Researcher: A helical methionine lies in the binding site on our target, a restriction endonuclease type IV Mrr domain-containing protein from a Nitrososphaeria archaeon. The binder is a nanobody, numbered sequentially rather than by an antibody scheme.

Target: MTFSSKDIISRILTTYLRLTCRGEQPKIKKISEEALAGEEIVVKTLREYGIGGEASSSERVRVASALIMMGVEGDRIARYLHWREFEELSAELLKEAGYTVYLDTRVRIDKKKYQIDLTAYSTGLLLVVDCKHWAKPPAYAQRRRIISMLEQRIKALAKLEGEVQVRITPIVLTLYEPRELIVEGYLYVPLRRITGFIEWFQNNYPHIRCIKTNVSLEKLKESSRRIISKSRFNDV

Starting binder: QVQLQESGGGLVQAGGSLRLSCAASGSISRIHQMGWYRQAPGKQREFVAISLGRLKIYAGSVKGRFTISRDNAKNTVYLQMNSLEPEDTAVYYCNVPYGFIDYWGQGTQVTVSA

Computed backbone of the complex, before any changes:
């Protein structure tokens, strides 16, 4: 499902992303001219999305998340995002979808180190996420490389043994809409659809790759550089 | 499966108000994202408002006049529509993305007379 980009808010926000992709602060007049929107509504829109004109990565990620939620095509957004911004966008949307997100998790097994950029937990599901900043589906050979890397990562997470029952599930998170959502037992999920994924997974897990095991969320937390969740009371 | 039931549409004079409801039911225990879209005759369906957690996003044409809200205990989303204008006349649809499918209600007609 893709919506028209005729909406004035989506035009303003898309123009903002384009004009800030090289780190420049956008002038209101420039945004107004290129988005075909009056300056007053441009100012109000930017303010309502918490944009102070600094062109910071956090501002840009906030804009990108709003655009994804509004139904703007991901390939249009991807051309204006850096790789790290896509990871941050993915983490933000997973958080909004009710996941606890663990960033830059480092696991040591047999003197080997494994780095997992993004892991997400909710309700017995532990996602190992590969974020692909691609406008098009990957070639067959690239998919095999992704699978090999994901297999190493899910097996590494399984070594954080504990008492919480999980299904460790590898997932490729995309901005494009994949033609096939399950390929060779692996999931390719458009970022905008992650919100309803948990319950769908529980009805479909026999047909997708996962490791059913018990892990320590405390060890996962201790092995991760950042934790993002909605459970803090000061987020009221 | 998710089933969506809209209600609250009707005929109202310009400047009036309506409150739309969309109740979600089926084999899900929690819905994180619910939204409203509308389609006027001869036009494409357009975004109106979305609620995801605490994040609320509105189309520019309705910002300041419409308010989306939720009752999570009832899996119900609401759209309070104030200061209605004839251009708000449309069929309003509730949307819930679940897994890889967008679920839509049957729609409720809103007609705003001059």
């Amino acid at each position: 499902m893709t919506f028209s980009s005729k909406d004035i808010i989506s035009r303003i926000l898309t123009t903002y992303l384009r004009l800030t992709c090289r780190g420049e602060q956008p002038k209101i007049k420039k945004i107004s001219e290129e988005a075909l929107a009056g300056e007053e509504i441009v100012v109000k829109t930017l303010r309502e999305y918490g944009i102070g004109g600094e062109a910071s990565s956090s501002e840009r990620v906030r804009v990108a998340s709003a655009l994804i939620m509004m139904g703007v095509e991901g390939d249009r957004i991807a051309r204006y995002l850096h790789w790290r911004e896509f990871e941050e966008l993915s983490a933000e949307l997973l958080k909004e979808a009710g996941y606890t997100v663990y960033l830059d998790t480092r696991v040591r097994i047999d003197k080997k180190k494994y780095q997992i950029d993004l892991t997400a937990y909710s309700t017995g599901l532990l996602l190992v996420v590969d974020c692909k900043h691609w406008a098009k589906p990957p070639a067959y050979a690239q998919r095999r490389r992704i699978i090999s890397m994901l297999e190493q990562r899910i097996k590494a997470l399984a070594k954080l043994e504990g008492e919480v029952q999980v299904r460790i599930t590898p997932i490729v998170l995309t901005l494009y809409e994949p033609r096939e959502l399950i390929v060779e037992g692996y999931l390719y999920v458009p970022l905008r659809r992650i919100t309803g994924f948990i319950e769908w997974f529980q009805n479909n897990y026999p047909h997708i790759r996962c490791i059913k095991t018990n892990v320590s969320l405390e060890k996962l937390k201790e092995s991760s550089r950042r934790i993002i969740s909605k459970s803090r009371f000061n987020d009221v | 499966q998710v089933q969506l039931q809209e209600s609250g549409g009707g005929l109202v004079q310009a400047g009036g108000s309506l409150r739309l409801s969309c109740a979600a039911s089926g084999s899900i225990s929690r819905i994180h994202q619910m939204g409203w879209y509308r389609q006027a005759p001869g036009k494409q369906r357009e975004f109106v408002a979305i609620s995801l957690g605490r994040l609320k996003i509105y189309a520019g044409s309705v910002k300041g006049r419409f308010t989306i809200s939720r009752d999570n205990a009832k899996n119900t989303v609401y759209l309070q529509m104030n200061s209605l204008e004839p251009e708000d006349t449309a069929v309003y649809y509730c949307n819930v993305p679940y897994g890889f499918i967008d679920y839509w209600g049957q729609g409720t007609q809103v007609t705003v007379s001059a």

Modeller: That methionine is target M69, covered by the binder's CDR2 loop, while CDR3 lies near target R193 and W200. Every structure and binding outcome here is computed, not measured.

Researcher: The first candidate combines R30K, Y58N and G99R. Binder R30 hydrogen-bonds through its backbone to target E199, Y58 grazes target I9 and Y49, and G99 pairs backbones with target G196. How does its affinity compare with the start?

Modeller: It is predicted to fall far short, so the start remains the running best. No reliable pose emerges. Arginine may crowd the close backbone approach at 99, but any of the changes could be responsible.

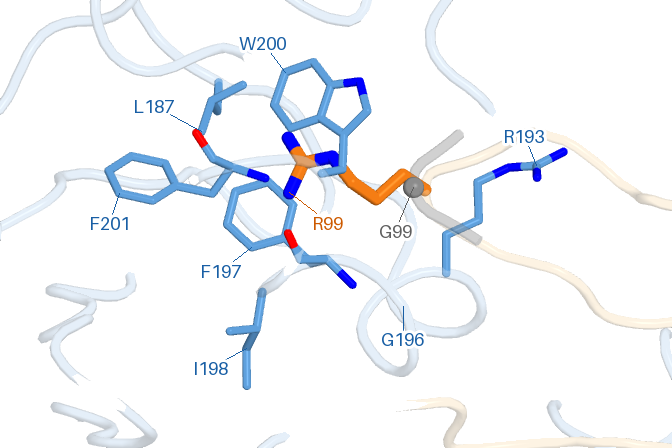
G99R is laid onto the earlier pose near target G196, F197 and W200, with the old side chain gray, the new orange and target residues blue. Here and below, any dashes link polar atoms that lie close in one sampled model; the text follows the consensus of the predictions, so the two can differ.

Researcher: In CDR3, I101 only brushes target R193. Is binding worse or better with I101G?

Modeller: Better, by prediction, and the change is kept. G101 makes a backbone hydrogen bond to target R193. Glycine's flexibility probably lets the loop turn a carbonyl toward the arginine.

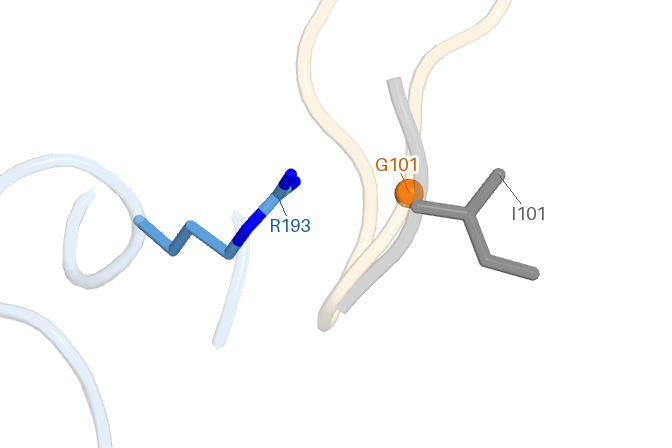
I101G is shown beside target R193.

Researcher: In CDR2, I50 rests on target M69, and I57 on target A66, M69 and M70. In CDR3, D102 forms a salt bridge with target R193. Do I50T, I57V and D102E weaken the interaction?

Modeller: No, the modelled interaction tightens, and all three carry forward. T50 and V57 keep those contacts, V57 adds target Y49, and binder L55 settles against M69. Target R193 loses the salt bridge, the G101 bond and its packing with binder F100. Smaller side chains may fit around M69 well enough to compensate.

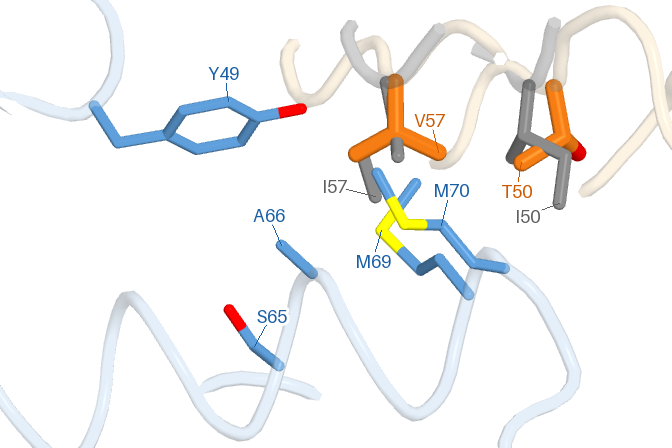
I57V and I50T are shown with target Y49, A66, M69 and M70.

Researcher: T50I and V57I restore the isoleucines, replacing residues that both touch target M69. How does that compare with the running best?

Modeller: Its predicted affinity is far lower. Both isoleucines still touch M69, but I57 lacks the target Y49 contact. Binder R30 loses its bonds to target S122 and E199, though I28 gains packing on E199. This suggests the preceding gain comes from CDR2 rather than D102E.

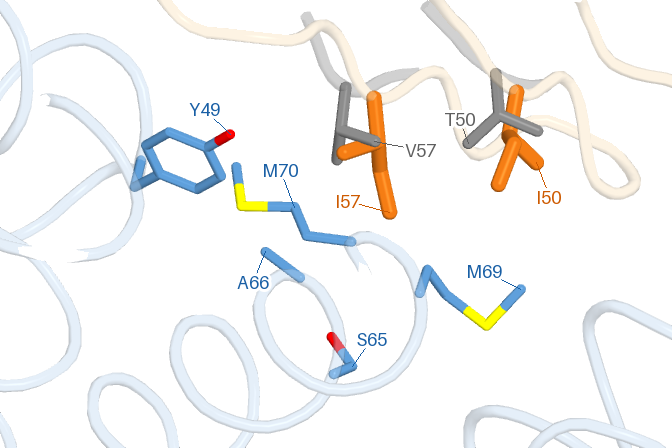
V57I and T50I appear against target Y49, A66, M69 and M70.

Researcher: In the running best, R30 in CDR1 hydrogen-bonds to target S122 and pairs with the charge of target E199, while T50 touches target M69. Is binding worse or better with R30Q and T50Q?

Modeller: Better in the predictions, making this the running best. Q30 has no lasting contact, and Q50 stays on M69. Binder I28 gains target E199, and F100 gains target V189 and P190. The loops may seat more snugly, though neither change can take the credit alone.

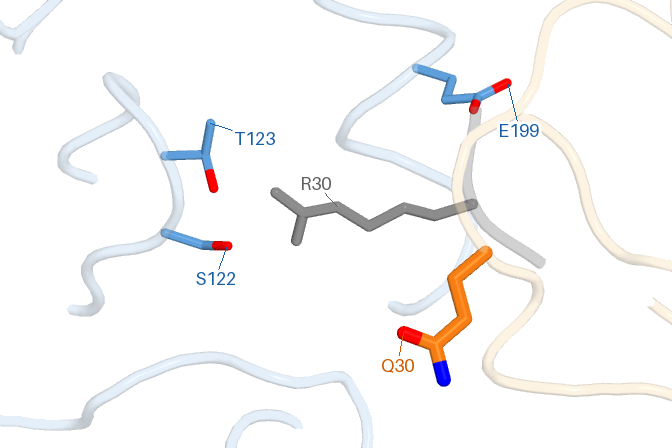
R30Q is shown with target S122, T123 and E199.

Researcher: Binder Q50 lies on target M69, K56 skims it, and V57 covers target A66, M69 and M70. Do Q50I, K56R and V57I weaken the interaction?

Modeller: Yes, the computed interaction is much weaker. I50 keeps M69, I57 loses M70, and R56 grazes target D235. Binder Y58 gains a backbone bond to target Y49, but L55, G60 and K63 lose contacts with target M69, D7 and I9, respectively. The isoleucines may shift CDR2 and the neighbouring framework.

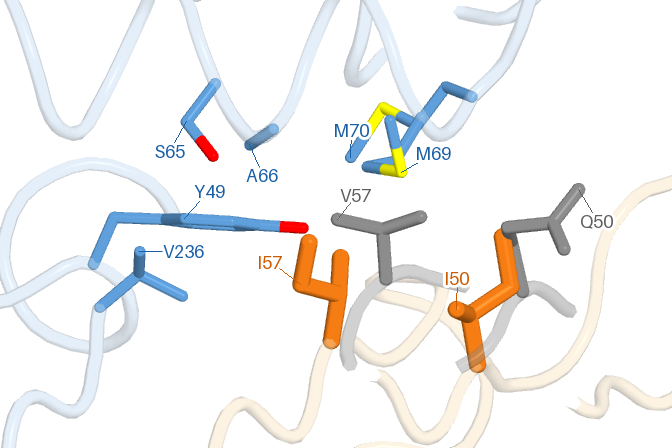
V57I and Q50I are drawn with target Y49, A66, M69 and M70.

Researcher: Q33 in CDR1 lies against target T195 and hydrogen-bonds to it. How does Q33L compare with the running best?

Modeller: It falls short in predicted affinity. Leucine only brushes target R192 and T195, and binder F100 loses target V189. Leucine's side chain cannot hydrogen-bond, and a new bond from binder Q50 to the target M69 backbone apparently does not make up for that.

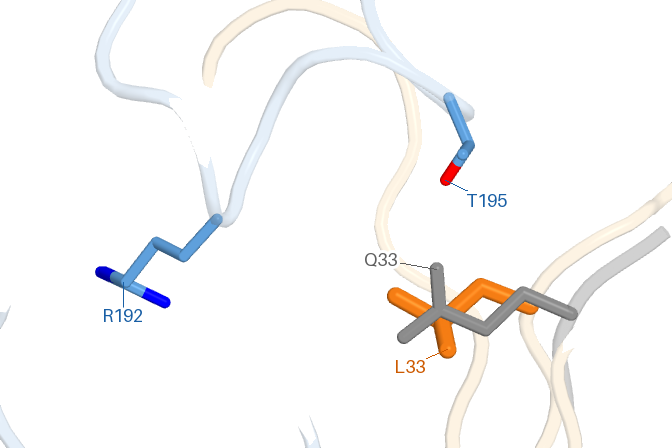
Q33L is shown near target R192 and T195.

Researcher: S51 in CDR2 has only a glancing contact with target M69. Is binding worse or better with S51I?

Modeller: Neither; predicted binding is about the same, so serine stays. Isoleucine hardly reaches M69 either, which may explain the tolerance, although binder F100 loses its packing with target V189 and P190.

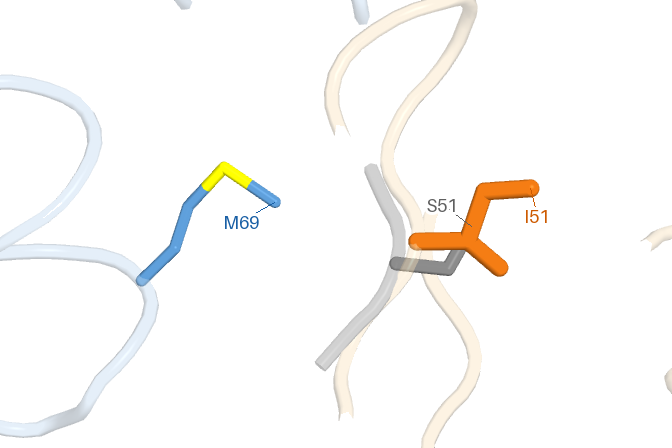
S51I appears beside target M69.

Researcher: Binder L55 rests on target M69 and E96. Y98 lies against target E199 and W200 and hydrogen-bonds to N203, while E102 grazes target R193. Do L55R, Y98H and E102M weaken the interaction?

Modeller: Yes, the predicted loss is large. With no dependable pose, contacts cannot explain it. Disturbing the packing of CDR2 and CDR3 together is one possibility.

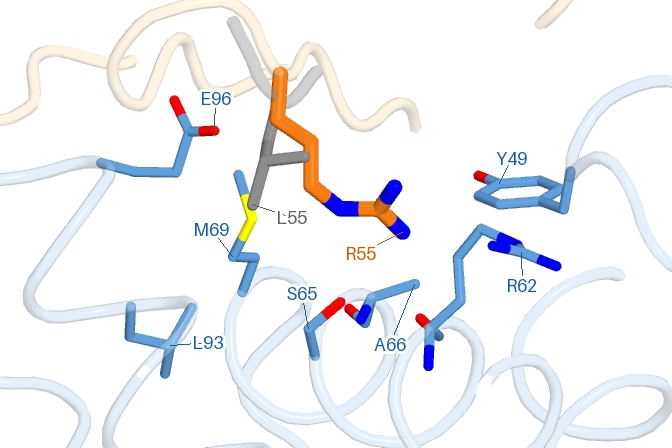
L55R is laid onto the earlier pose near target M69, L93 and E96.

Researcher: V57 sits on target A66, M69 and M70. How does V57I alone compare with the running best?

Modeller: It falls far short in computed affinity. Isoleucine keeps those contacts and adds target Y49, while binder F47 gains target F3 and K63 loses target I9. The contacts do not readily explain so large a drop. Perhaps the extra carbon alters the seating, which would fit the other candidates that restore I57.

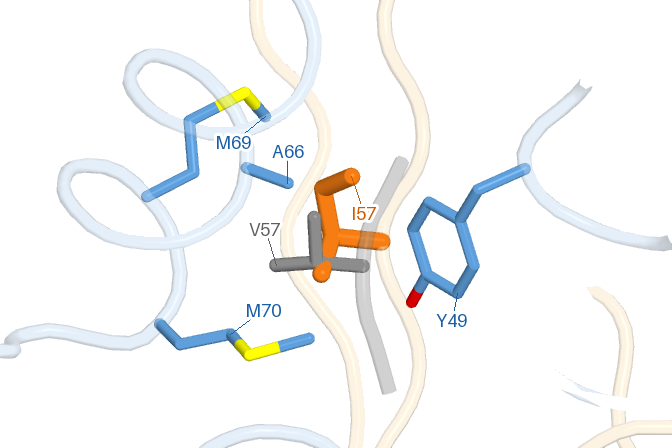
V57I is shown against target Y49, A66, M69 and M70.

Researcher: Binder Q33 bonds to target T195. F100 nestles among target L181, V189, P190, R193 and W200, with a backbone bond to R193. Is binding worse or better with Q33L and F100S?

Modeller: Far worse by prediction, with no trustworthy pose. Q33L alone costs less, so F100S probably adds to the loss. Serine is small and polar, a poor filler for a largely hydrophobic pocket.

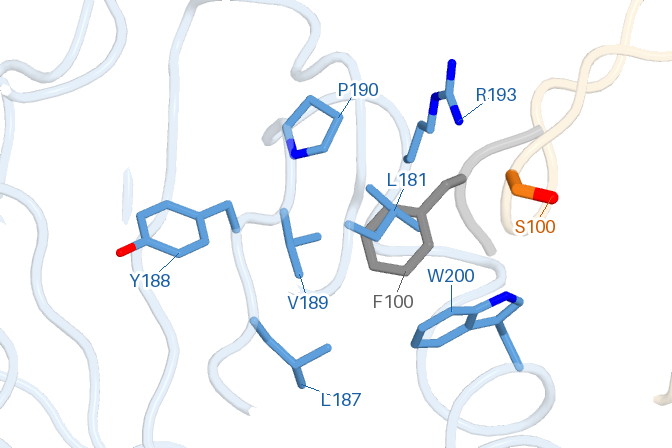
F100S is drawn with target L181, V189, P190, R193 and W200.

Researcher: Binder Q50 leans on target M69, and S51 skims it. Do Q50E and S51V weaken the interaction?

Modeller: Yes, it is predicted to weaken. Both new residues only graze M69. Since position 51 tolerates isoleucine, the likelier cause is glutamate's charge beside the nonpolar methionine.

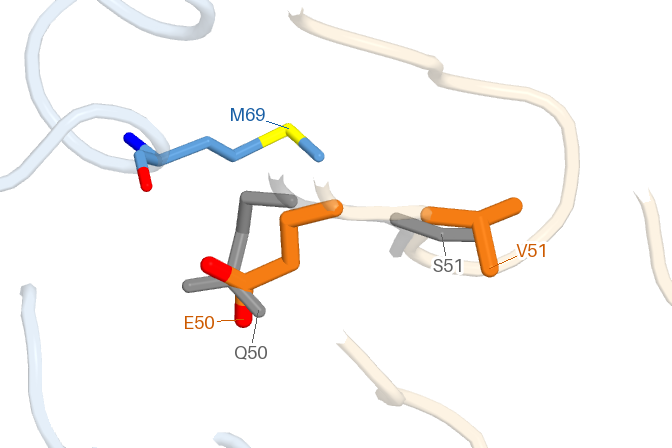
Q50E and S51V appear beside target M69.

Researcher: Binder L52 and L55 both touch target M69 and E96, and L52 also reaches target A97 and T195. How does the candidate with L52I and L55V compare with the running best?

Modeller: Its expected affinity is far lower. I52 loses A97, but the other contacts persist, so they explain little. Branching next to the backbone may suit this surface less than leucine's shape does.

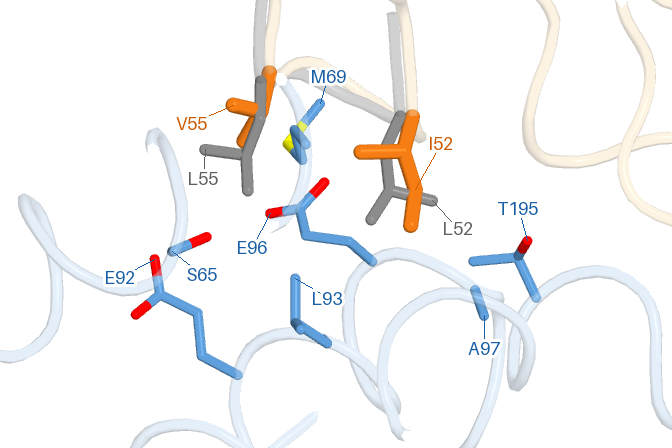
L52I and L55V are shown with target M69, E96, A97 and T195.

Researcher: L52 spans that same patch, G99 pairs backbones with target G196, and F100 fills the pocket beside target W200. Is binding worse or better with L52F, G99W and F100Y?

Modeller: Far worse, as modelled. F52 adds target L93. W99 lies against target L181, L187, V189, F197 and W200 but lacks the G196 bond, and Y100 keeps only L181 and W200. Binder Y98 loses target E199 and N203. Tryptophan may compete with residue 100 for the pocket, though no change is isolated here.

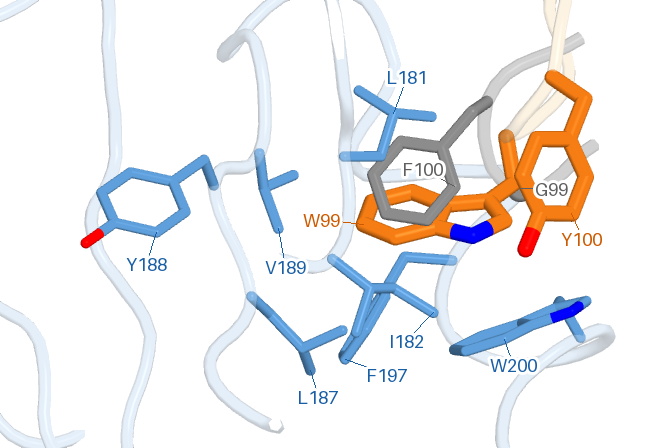
G99W and F100Y are drawn with target L181, V189, F197 and W200.

Researcher: Which design is best overall?

Modeller: The one carrying R30Q, I50Q, I57V, I101G and D102E. It is predicted to bind far better than the start, with a confidently modelled interface that includes the G101 bond to target R193.

Final binder: QVQLQESGGGLVQAGGSLRLSCAASGSISQIHQMGWYRQAPGKQREFVAQSLGRLKVYAGSVKGRFTISRDNAKNTVYLQMNSLEPEDTAVYYCNVPYGFGEYWGQGTQVTVSA

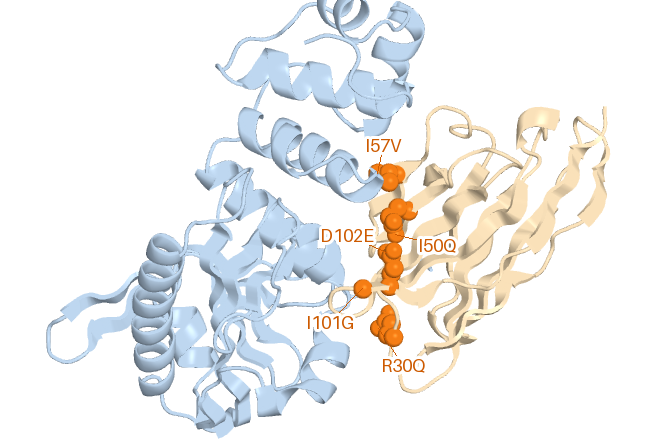
The final complex shows the target in pale blue and the binder in pale orange, with side chains that differ from the start as orange spheres.

Researcher: What does this target want from a binder?

Modeller: Around target M69, the predictions favor closely fitted CDR2 side chains, most clearly valine over isoleucine at 57. From combined changes, they also lean toward leucines at 52 and 55 and a neutral polar residue such as glutamine at 50. Target T195 favors a hydrogen-bonding partner like binder Q33.

In CDR3, they favor Y98 against target E199 and W200, F100 in the hydrophobic pocket, and glycines at 99 and 101 that offer backbone bonds to target G196 and R193. Of these, only G101 has support from a single change.

They argue against extra bulk at 57, and more tentatively against large residues at 99, negative charge at 50 and a small polar residue at 100. Added contacts alone do not ensure stronger predicted binding.